The N-terminal domain of a Bacteroidota DjlA-type co-chaperone protein posed a mixed chemical problem for a nanobody. Hydrophobic side chains on its helices lay among asparagines and charged residues, next to a loop with exposed backbone, so a binder had to cover a greasy patch while accommodating its polar surroundings. All structures and binding effects described here were computed, and none was measured.

Target sequence: MPNNRTNKTIAGYHLLMILSAVDYRIGAEEDAVIRDYIVEEFPFRVNLDKQMDIISNLRHDEWENHFQKMMDDFYDDSTEAERDSLLRFAIKLSAADNVITKEENYYLNLLFNAWKPE

Starting nanobody: EVQLVESGGGLVQPGGSLRLSCAASGFTISSYYMSWVRQAPGKGLEWIGRINTDGSTNYNPSLKSLVTISRDNSKNTLYLQMNSLRAEDTATYYCAKVNPPIAEYYSGPVGFEYWGQGTTVTVSS

Predicted starting complex, target first:
Amino acid sequence: MPNNRTNKTIAGYHLLMILSAVDYRIGAEEDAVIRDYIVEEFPFRVNLDKQMDIISNLRHDEWENHFQKMMDDFYDDSTEAERDSLLRFAIKLSAADNVITKEENYYLNLLFNAWKPE
Amino acid sequence: EVQLVESGGGLVQPGGSLRLSCAASGFTISSYYMSWVRQAPGKGLEWIGRINTDGSTNYNPSLKSLVTISRDNSKNTLYLQMNSLRAEDTATYYCAKVNPPIAEYYSGPVGFEYWGQGTTVTVSS
């Protein structure tokens, strides 16, 4: 097991920000909604400004591998209830206007397939 | 091999009606949640509605009065009936098989696993 696993607070923030980014709606409002959720669900003190900088410096061709790592790290550091909470929030974030992009649909499928068996 | 083939699109006048078909092969449509979505030029995929395994339906509230989803299990075919068509209903229409894990959590516009090539509906005078 690698010893450099990302904690669930940071991993969760990264997952939600990438889901938000794939529909080209990254802005202060989306970031604020995600931060409010993260702070409410995970009381750990983390520097989310630093994490936003890390995410914004990812090339688009790095997003899938990064998303996969964050899914694994969140799973290894979280309870079933915490994963259920994040899945429900991810849907709420993605489905707010009944419109979805193909890329957003792809990442949601990755998340649900990884955390919820058929 | 899973395949979905939409048909029945075409040119229709405003106020008209049209019935779209989605022939499925490689799986039994009554065993899965199935959705209709559409994409107008330059827009994202807009959810129309879903038919559940028990035959019940859920619709996008903005379209609910205009559309009805049904299926014929003996033909393994999904249908979309559209009435009172307007110019803004011009789009390519797709049927989609919904990802089973996501179907447990939500009945809305997410988690489309497979879809067909689409059928184009043009509403014009």
């Amino acid at each position: 097991m690698p010893n450099n696993r990302t904690n669930k607070t940071i991993a969760g923030y990264h997952l939600l920000m990438i889901l938000s980014a794939v529909d080209y709606r990254i802005g202060a409002e989306e970031d604020a909604v995600i931060r409010d959720y993260i702070v409410e669900e995970f009381p750990f003190r983390v520097n989310l400004d630093k994490q936003m900088d890390i995410i914004s410096n990812l090339r688009h061709d790095e997003w899938e591998n990064h998303f996969q790592k964050m899914m694994d790290d969140f799973y290894d550091d979280s309870t079933e209830a915490e994963r259920d909470s994040l899945l429900r929030f991810a849907i709420k974030l993605s489905a707010a206007d009944n419109v979805i992009t193909k890329e957003e649909n792809y990442y949601l499928n990755l998340l649900f397939n990884a955390w919820k068996p058929e | 091999e899973v395949q979905l083939v939409e048909s029945g699109g075409g040119l229709v006048q405003p106020g008209g009606s049209l019935r779209l078909s989605c022939a499925a092969s490689g799986f039994t449509i009554s065993s899965y949640y199935m959705s209709w979505v559409r994409q107008a030029p330059g827009k994202g995929l807009e959810w129309i509605g879903r038919i559940n395994t028990d035959g019940s339906t859920n619709y996008n509230p903005s379209l609910k009065s205009l559309v009805t989803i049904s299926r014929d299990n003996s033909k393994n075919t999904l249908y979309l009936q559209m009435n009172s068509l307007r110019a803004e209903d011009t789009a390519t229409y797709y049927c989609a098989k919904v990802n089973p894990p996501i179907a447990e959590y939500y009945s809305g516009p997410v988690g489309f696993e497979y879809w067909g090539q689409g059928t184009t509906v043009t509403v014009s005078s």

Numbering is sequential along each chain and follows no antibody scheme. At the start, the binder's framework residues Leu45 and Trp47 formed backbone hydrogen bonds with target Ile100 and Asn98. Its third complementarity-determining loop, CDR3, lay across the helices and held every position swapped below. Each variant was built on the incumbent, the best design up to that point, and compared with it.

P101S was predicted to be tolerated, and the starting design remained the incumbent. Binder Pro101 had rested against target Phe112, Lys116 and Glu118. Serine gave up Glu118 but hydrogen-bonded to the Lys116 backbone, perhaps an even trade of packing for a polar bond.

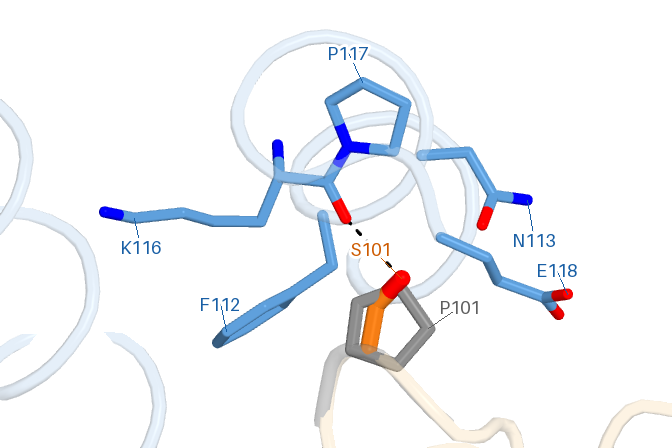
P101S near target Phe112, Lys116 and Glu118, with the old side chain in gray, the new one in orange and target residues in blue. Here and below, any dashes link polar atoms that lie close in one sampled model; the text follows the consensus of the predictions, so the two can differ.

The predicted effect of N99Y was neutral, and the swap was not kept. Binder Asn99 had hydrogen-bonded to target Asn109 and Asn113. Tyrosine retained the Asn113 bond and leaned on target Phe112, which may have compensated for the missing bond to Asn109.

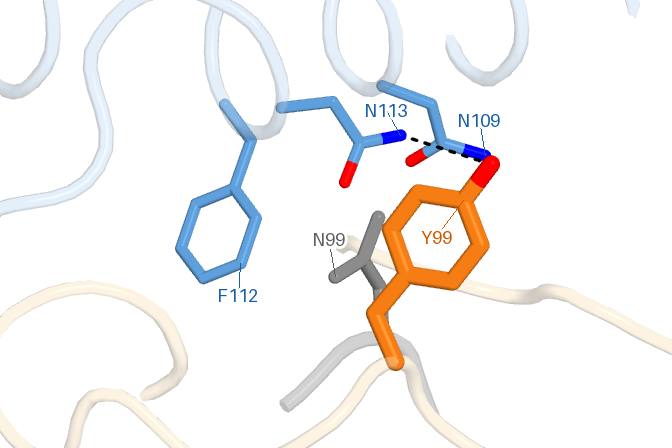
N99Y beside target Asn109, Phe112 and Asn113.

I102E was predicted to be severely damaging. Binder Ile102 had nestled against target Leu108 and Phe112, whereas the glutamate variant could not be placed reliably. A likely cause was the cost of taking a carboxylate out of water and setting it on a hydrophobic patch.

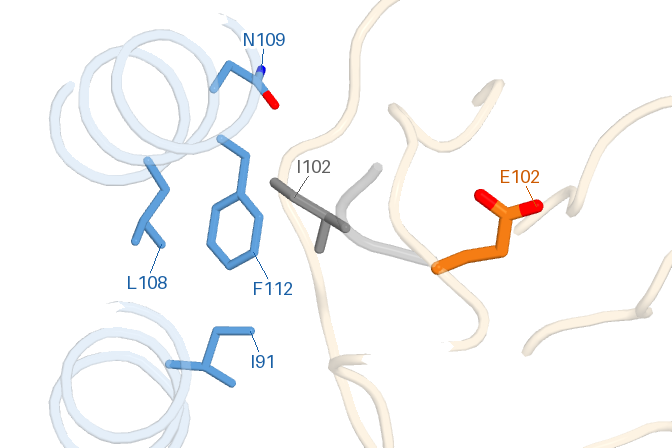
I102E laid onto the earlier design's pose, with target Ile91, Leu108 and Phe112.

Y105K+G111D was expected to hurt badly. Binder Tyr105 had hydrogen-bonded to target Asp84 and Lys116 while covering Leu87, Arg88 and Phe112, and the backbone of binder Gly111 had bonded to target Asn105. No dependable binding geometry emerged. Losing the ring, replacing the glycine or both could have been responsible.

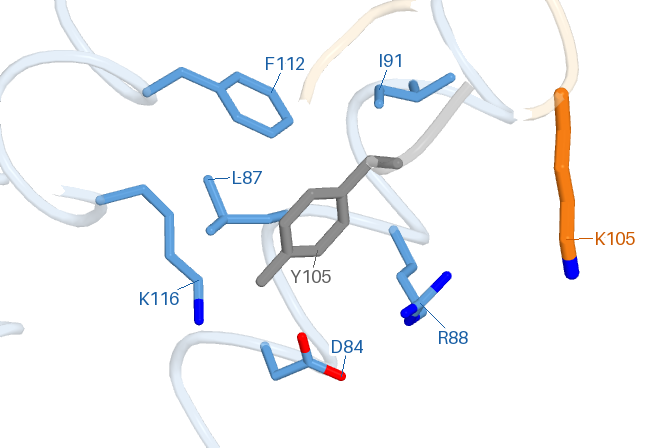
Y105K overlaid on the earlier design's pose, among target Asp84, Leu87, Arg88 and Lys116.

For P101I+F112Y the predicted effect was positive, and this variant became the incumbent. Binder Ile101 kept proline's contacts with target Phe112 and Lys116 and touched Asn113 instead of Glu118. Binder Tyr112, like the phenylalanine before it, lay against target Ile100 and Asn105, with backbone bonds to Asn105 and Asn109. These modest shifts did not reveal which swap supplied the gain.

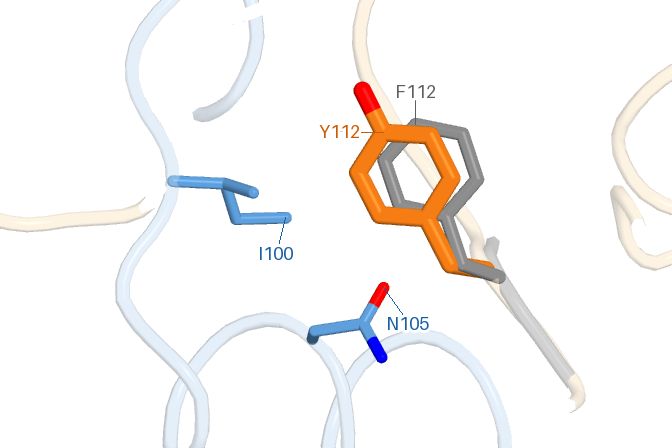
F112Y next to target Ile100 and Asn105.

Y105F was predicted to be tolerated, leaving the incumbent in place. Without its hydroxyl, the binder residue lost its hydrogen bonds to target Asp84 and Lys116, yet the ring stayed against Leu87, Arg88 and Phe112. This suggested that those bonds had added little net stability.

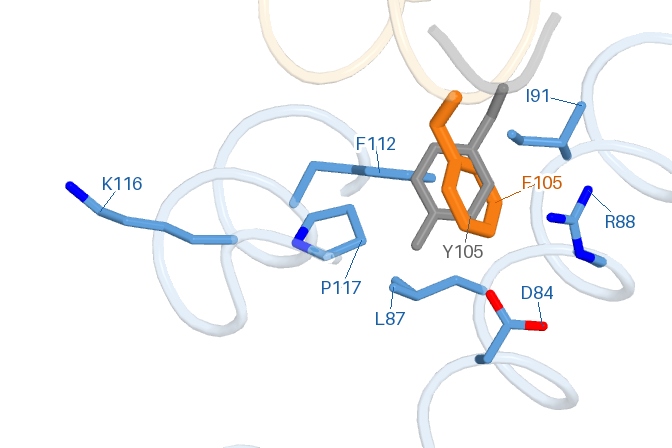
Y105F with target Asp84, Leu87, Arg88, Phe112 and Lys116.

P109L had a negative predicted effect. Binder Pro109 had sat against target Ala95 and Asn98, but leucine only grazed Asn98. Proline's ring restricts the backbone and may have held this part of CDR3 close to the target in a way that a larger, more flexible residue could not.

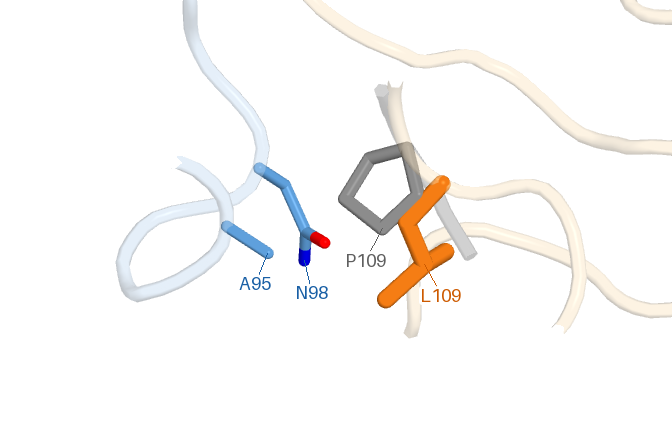
P109L beside target Ala95 and Asn98.

Y106A was predicted to be advantageous and was carried forward. Binder Tyr106 had touched target Ile91 and Ala95, while alanine reached only Ile91. Meanwhile binder Val110 regained a contact with target Ile91 that had disappeared with P101I+F112Y. Removing the bulky ring may have let the loop settle better against the helix.

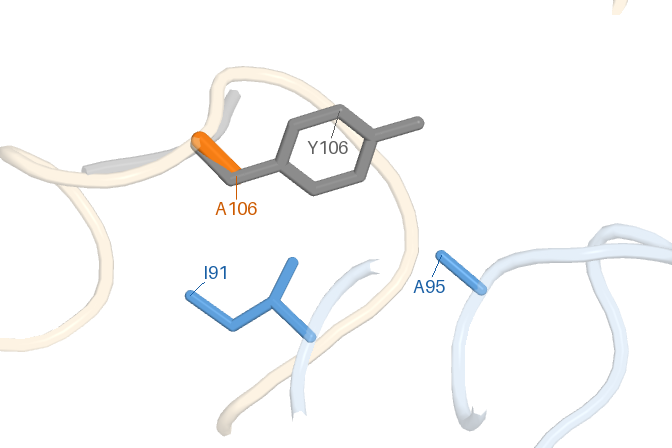
Y106A with target Ile91 and Ala95.

A106Y+Y112L was expected to hurt. The restored binder Tyr106 reached target Ala95 again, but binder Val110 lost both Ile91 and Ala95. Binder Leu112 preserved the backbone bonds while losing touch with target Ile100. Because one swap undid the preceding gain, the cost of leucine itself remained unclear.

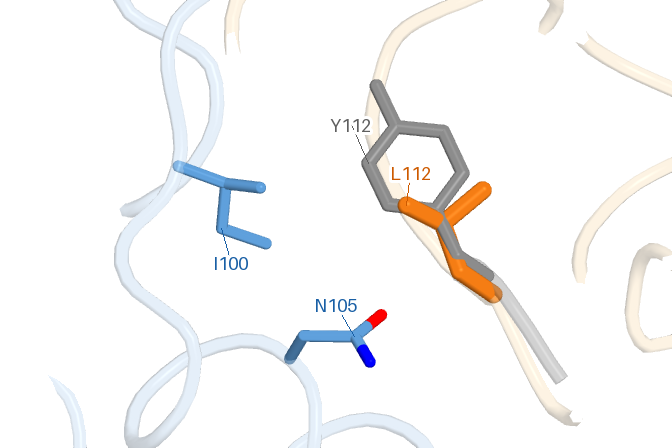
Y112L near target Ile100 and Asn105.

The predicted effect of N99T was negative. Threonine kept the hydrogen bond to target Asn109 but not the one to Asn113, and binder Ile102 and Val110 each lost some packing. The tolerated tyrosine had kept Asn113, so reaching that target residue may have mattered, with threonine too short to do so.

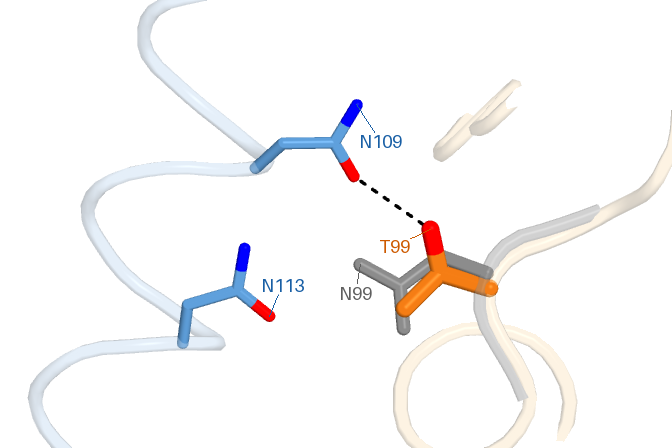
N99T with target Asn109 and Asn113.

I101N+Y112D was predicted to be damaging. Binder Asn101 added hydrogen bonds to target Asn113 and to the backbone of Lys116 and Glu118. Binder Asp112 held its backbone bonds but gave up the ring's packing against target Ile100 and Asn105. New polar bonds must compete with water and apparently could not offset the lost nonpolar surface, although neither swap was tested alone.

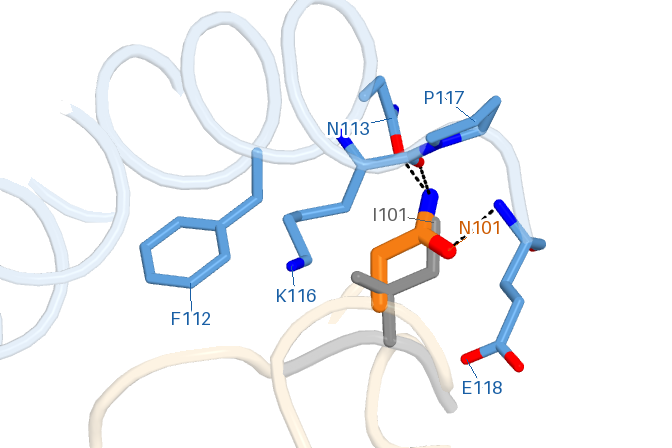
I101N among target Phe112, Asn113, Lys116 and Glu118.

Y105F, now made alongside binder Ala106, was expected to help and gave the new incumbent. The hydrogen bonds to target Asp84 and Lys116 vanished again, but this time the ring reached Ile91 and Pro117 as well as Asp84, Leu87, Arg88 and Phe112. Only Y106A distinguished this variant from the earlier, neutral one, so the smaller neighbor had plausibly allowed phenylalanine a better seat.

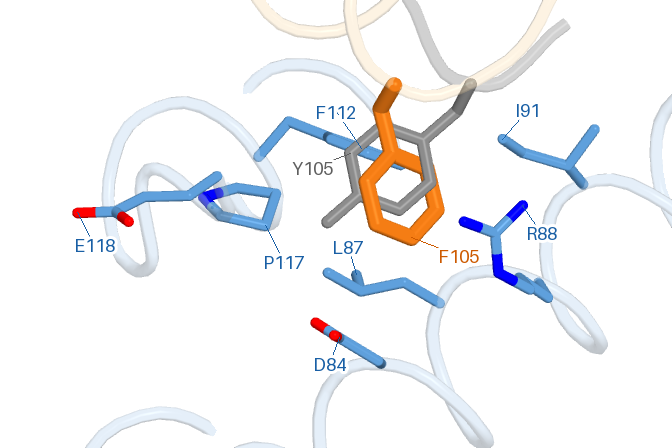
Y105F surrounded by target Leu87, Arg88, Ile91, Phe112 and Pro117.

I102W had a strongly negative predicted effect. In the incumbent, binder Ile102 touched target Asn109 and Phe112. Tryptophan spread across target Ile91, Leu108 and Phe112 and hydrogen-bonded to Asn109, but binder Asn99 lost its bonds to Asn109 and Asn113, and binder Ile101 left target Lys116. The large indole seemed to win its contacts by displacing its neighbors.

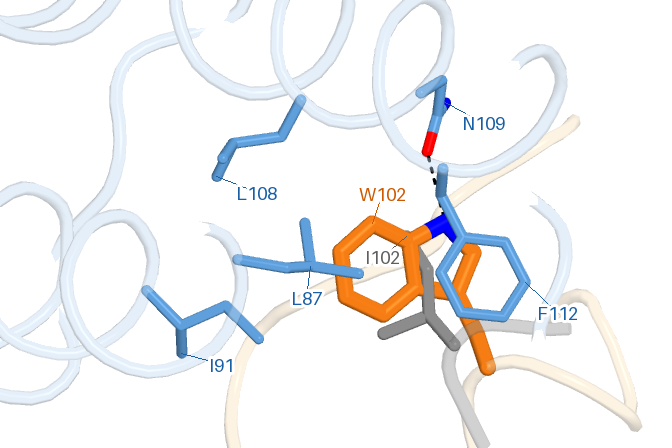
I102W with target Ile91, Leu108, Asn109 and Phe112.

I101F+Y112L was predicted to be highly damaging. Binder Ile101 had contacted target Phe112, Lys116 and Pro117, of which phenylalanine kept only Lys116. Binder Leu112 again missed target Ile100, and binder Asn99 lost its bond to target Asn109. Packing thinned at both positions, so the blame could not be assigned to one.

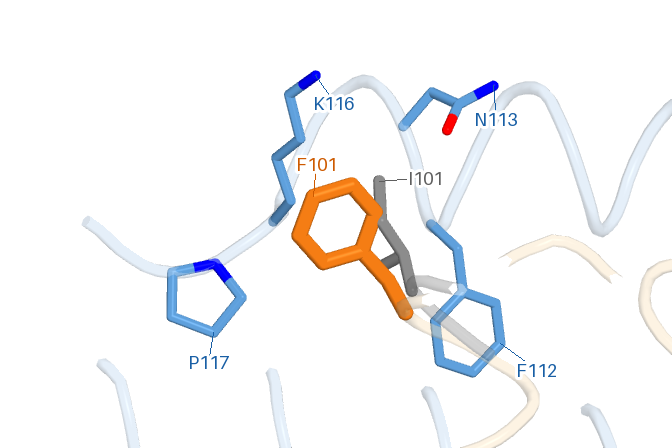
I101F near target Phe112, Lys116 and Pro117.

I101Y was expected to hurt. Tyrosine met the same target residues as isoleucine, but binder Phe105 lost target Asp84 and Pro117, and binder Trp47 no longer packed against target Asn98. The local contacts did not explain the decline, though the ring may have nudged other parts of the interface out of place.

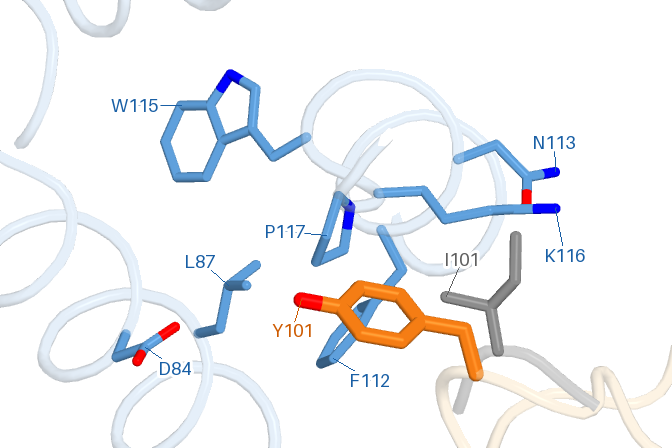
I101Y with target Asp84, Phe112, Lys116 and Pro117.

For G111D, the predicted effect was sharply negative. Binder Gly111 had bonded through its backbone to target Asn105, and the variant yielded no trustworthy arrangement on the target. So close an approach probably left little room for a charged side chain. This swap might therefore have sufficed to spoil Y105K+G111D, leaving the role of lysine unresolved.

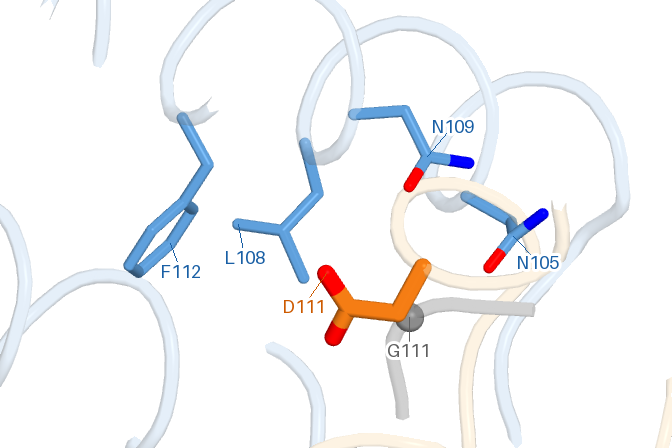
G111D superimposed on the earlier design's pose, with target Asn105, Leu108 and Asn109.

F105G+Y112W was expected to hurt greatly. Binder Phe105 had covered a broad patch around target Leu87, Ile91 and Phe112, and binder Tyr112 had rested on target Ile100 and Asn105. The modelled complex was too uncertain to show new contacts. Glycine removed a ring and may have loosened the loop, while tryptophan may have crowded its site, but the effects could not be separated.

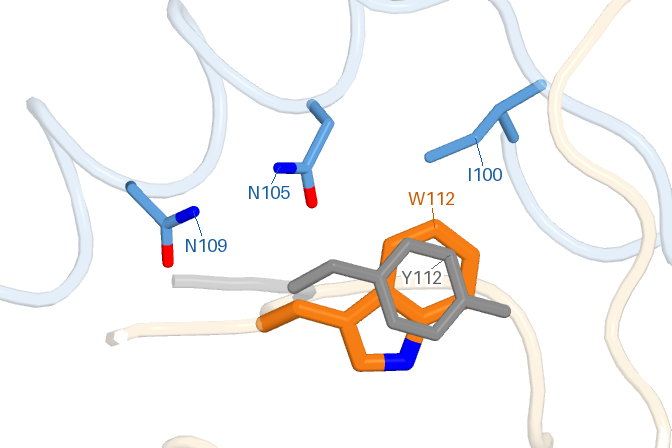
Y112W laid onto the earlier design's pose, beside target Ile100, Asn105 and Asn109.

The best design overall was the last incumbent, carrying P101I+Y105F+Y106A+F112Y. Its predicted binding was far better than that of the starting nanobody, and its interface was modelled with confidence.

Final nanobody: EVQLVESGGGLVQPGGSLRLSCAASGFTISSYYMSWVRQAPGKGLEWIGRINTDGSTNYNPSLKSLVTISRDNSKNTLYLQMNSLRAEDTATYYCAKVNPIIAEFASGPVGYEYWGQGTTVTVSS

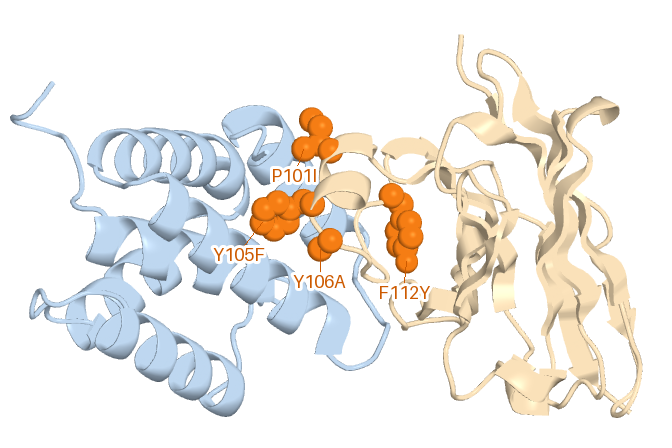
The whole final complex, with the target in pale blue, the binder in pale orange and side chains that differ from the start as orange spheres.

The predictions favored a CDR3 that covered target Leu87, Ile91, Leu108 and Phe112 with nonpolar side chains of fitting size. On the binder, this meant isoleucine at 102, isoleucine rather than an aromatic at 101, and phenylalanine at 105 paired with a small alanine at 106, alongside the unvaried Val110. Binder Pro109 was preferred to leucine. Phenylalanine or tyrosine at binder position 112 maintained packing against target Ile100, although that position was never changed alone.

Around this core, the favored designs kept hydrogen bonds from binder Asn99 to target Asn109 and Asn113, and from the backbone of binder residues 111 and 112 to target Asn105 and Asn109. The framework's backbone pairing with the target loop also persisted, untested by any swap. The predictions argued against acidic residues at binder positions 102 and 111, threonine at 99, and large rings at 101 or 102, even when a ring made more contacts of its own.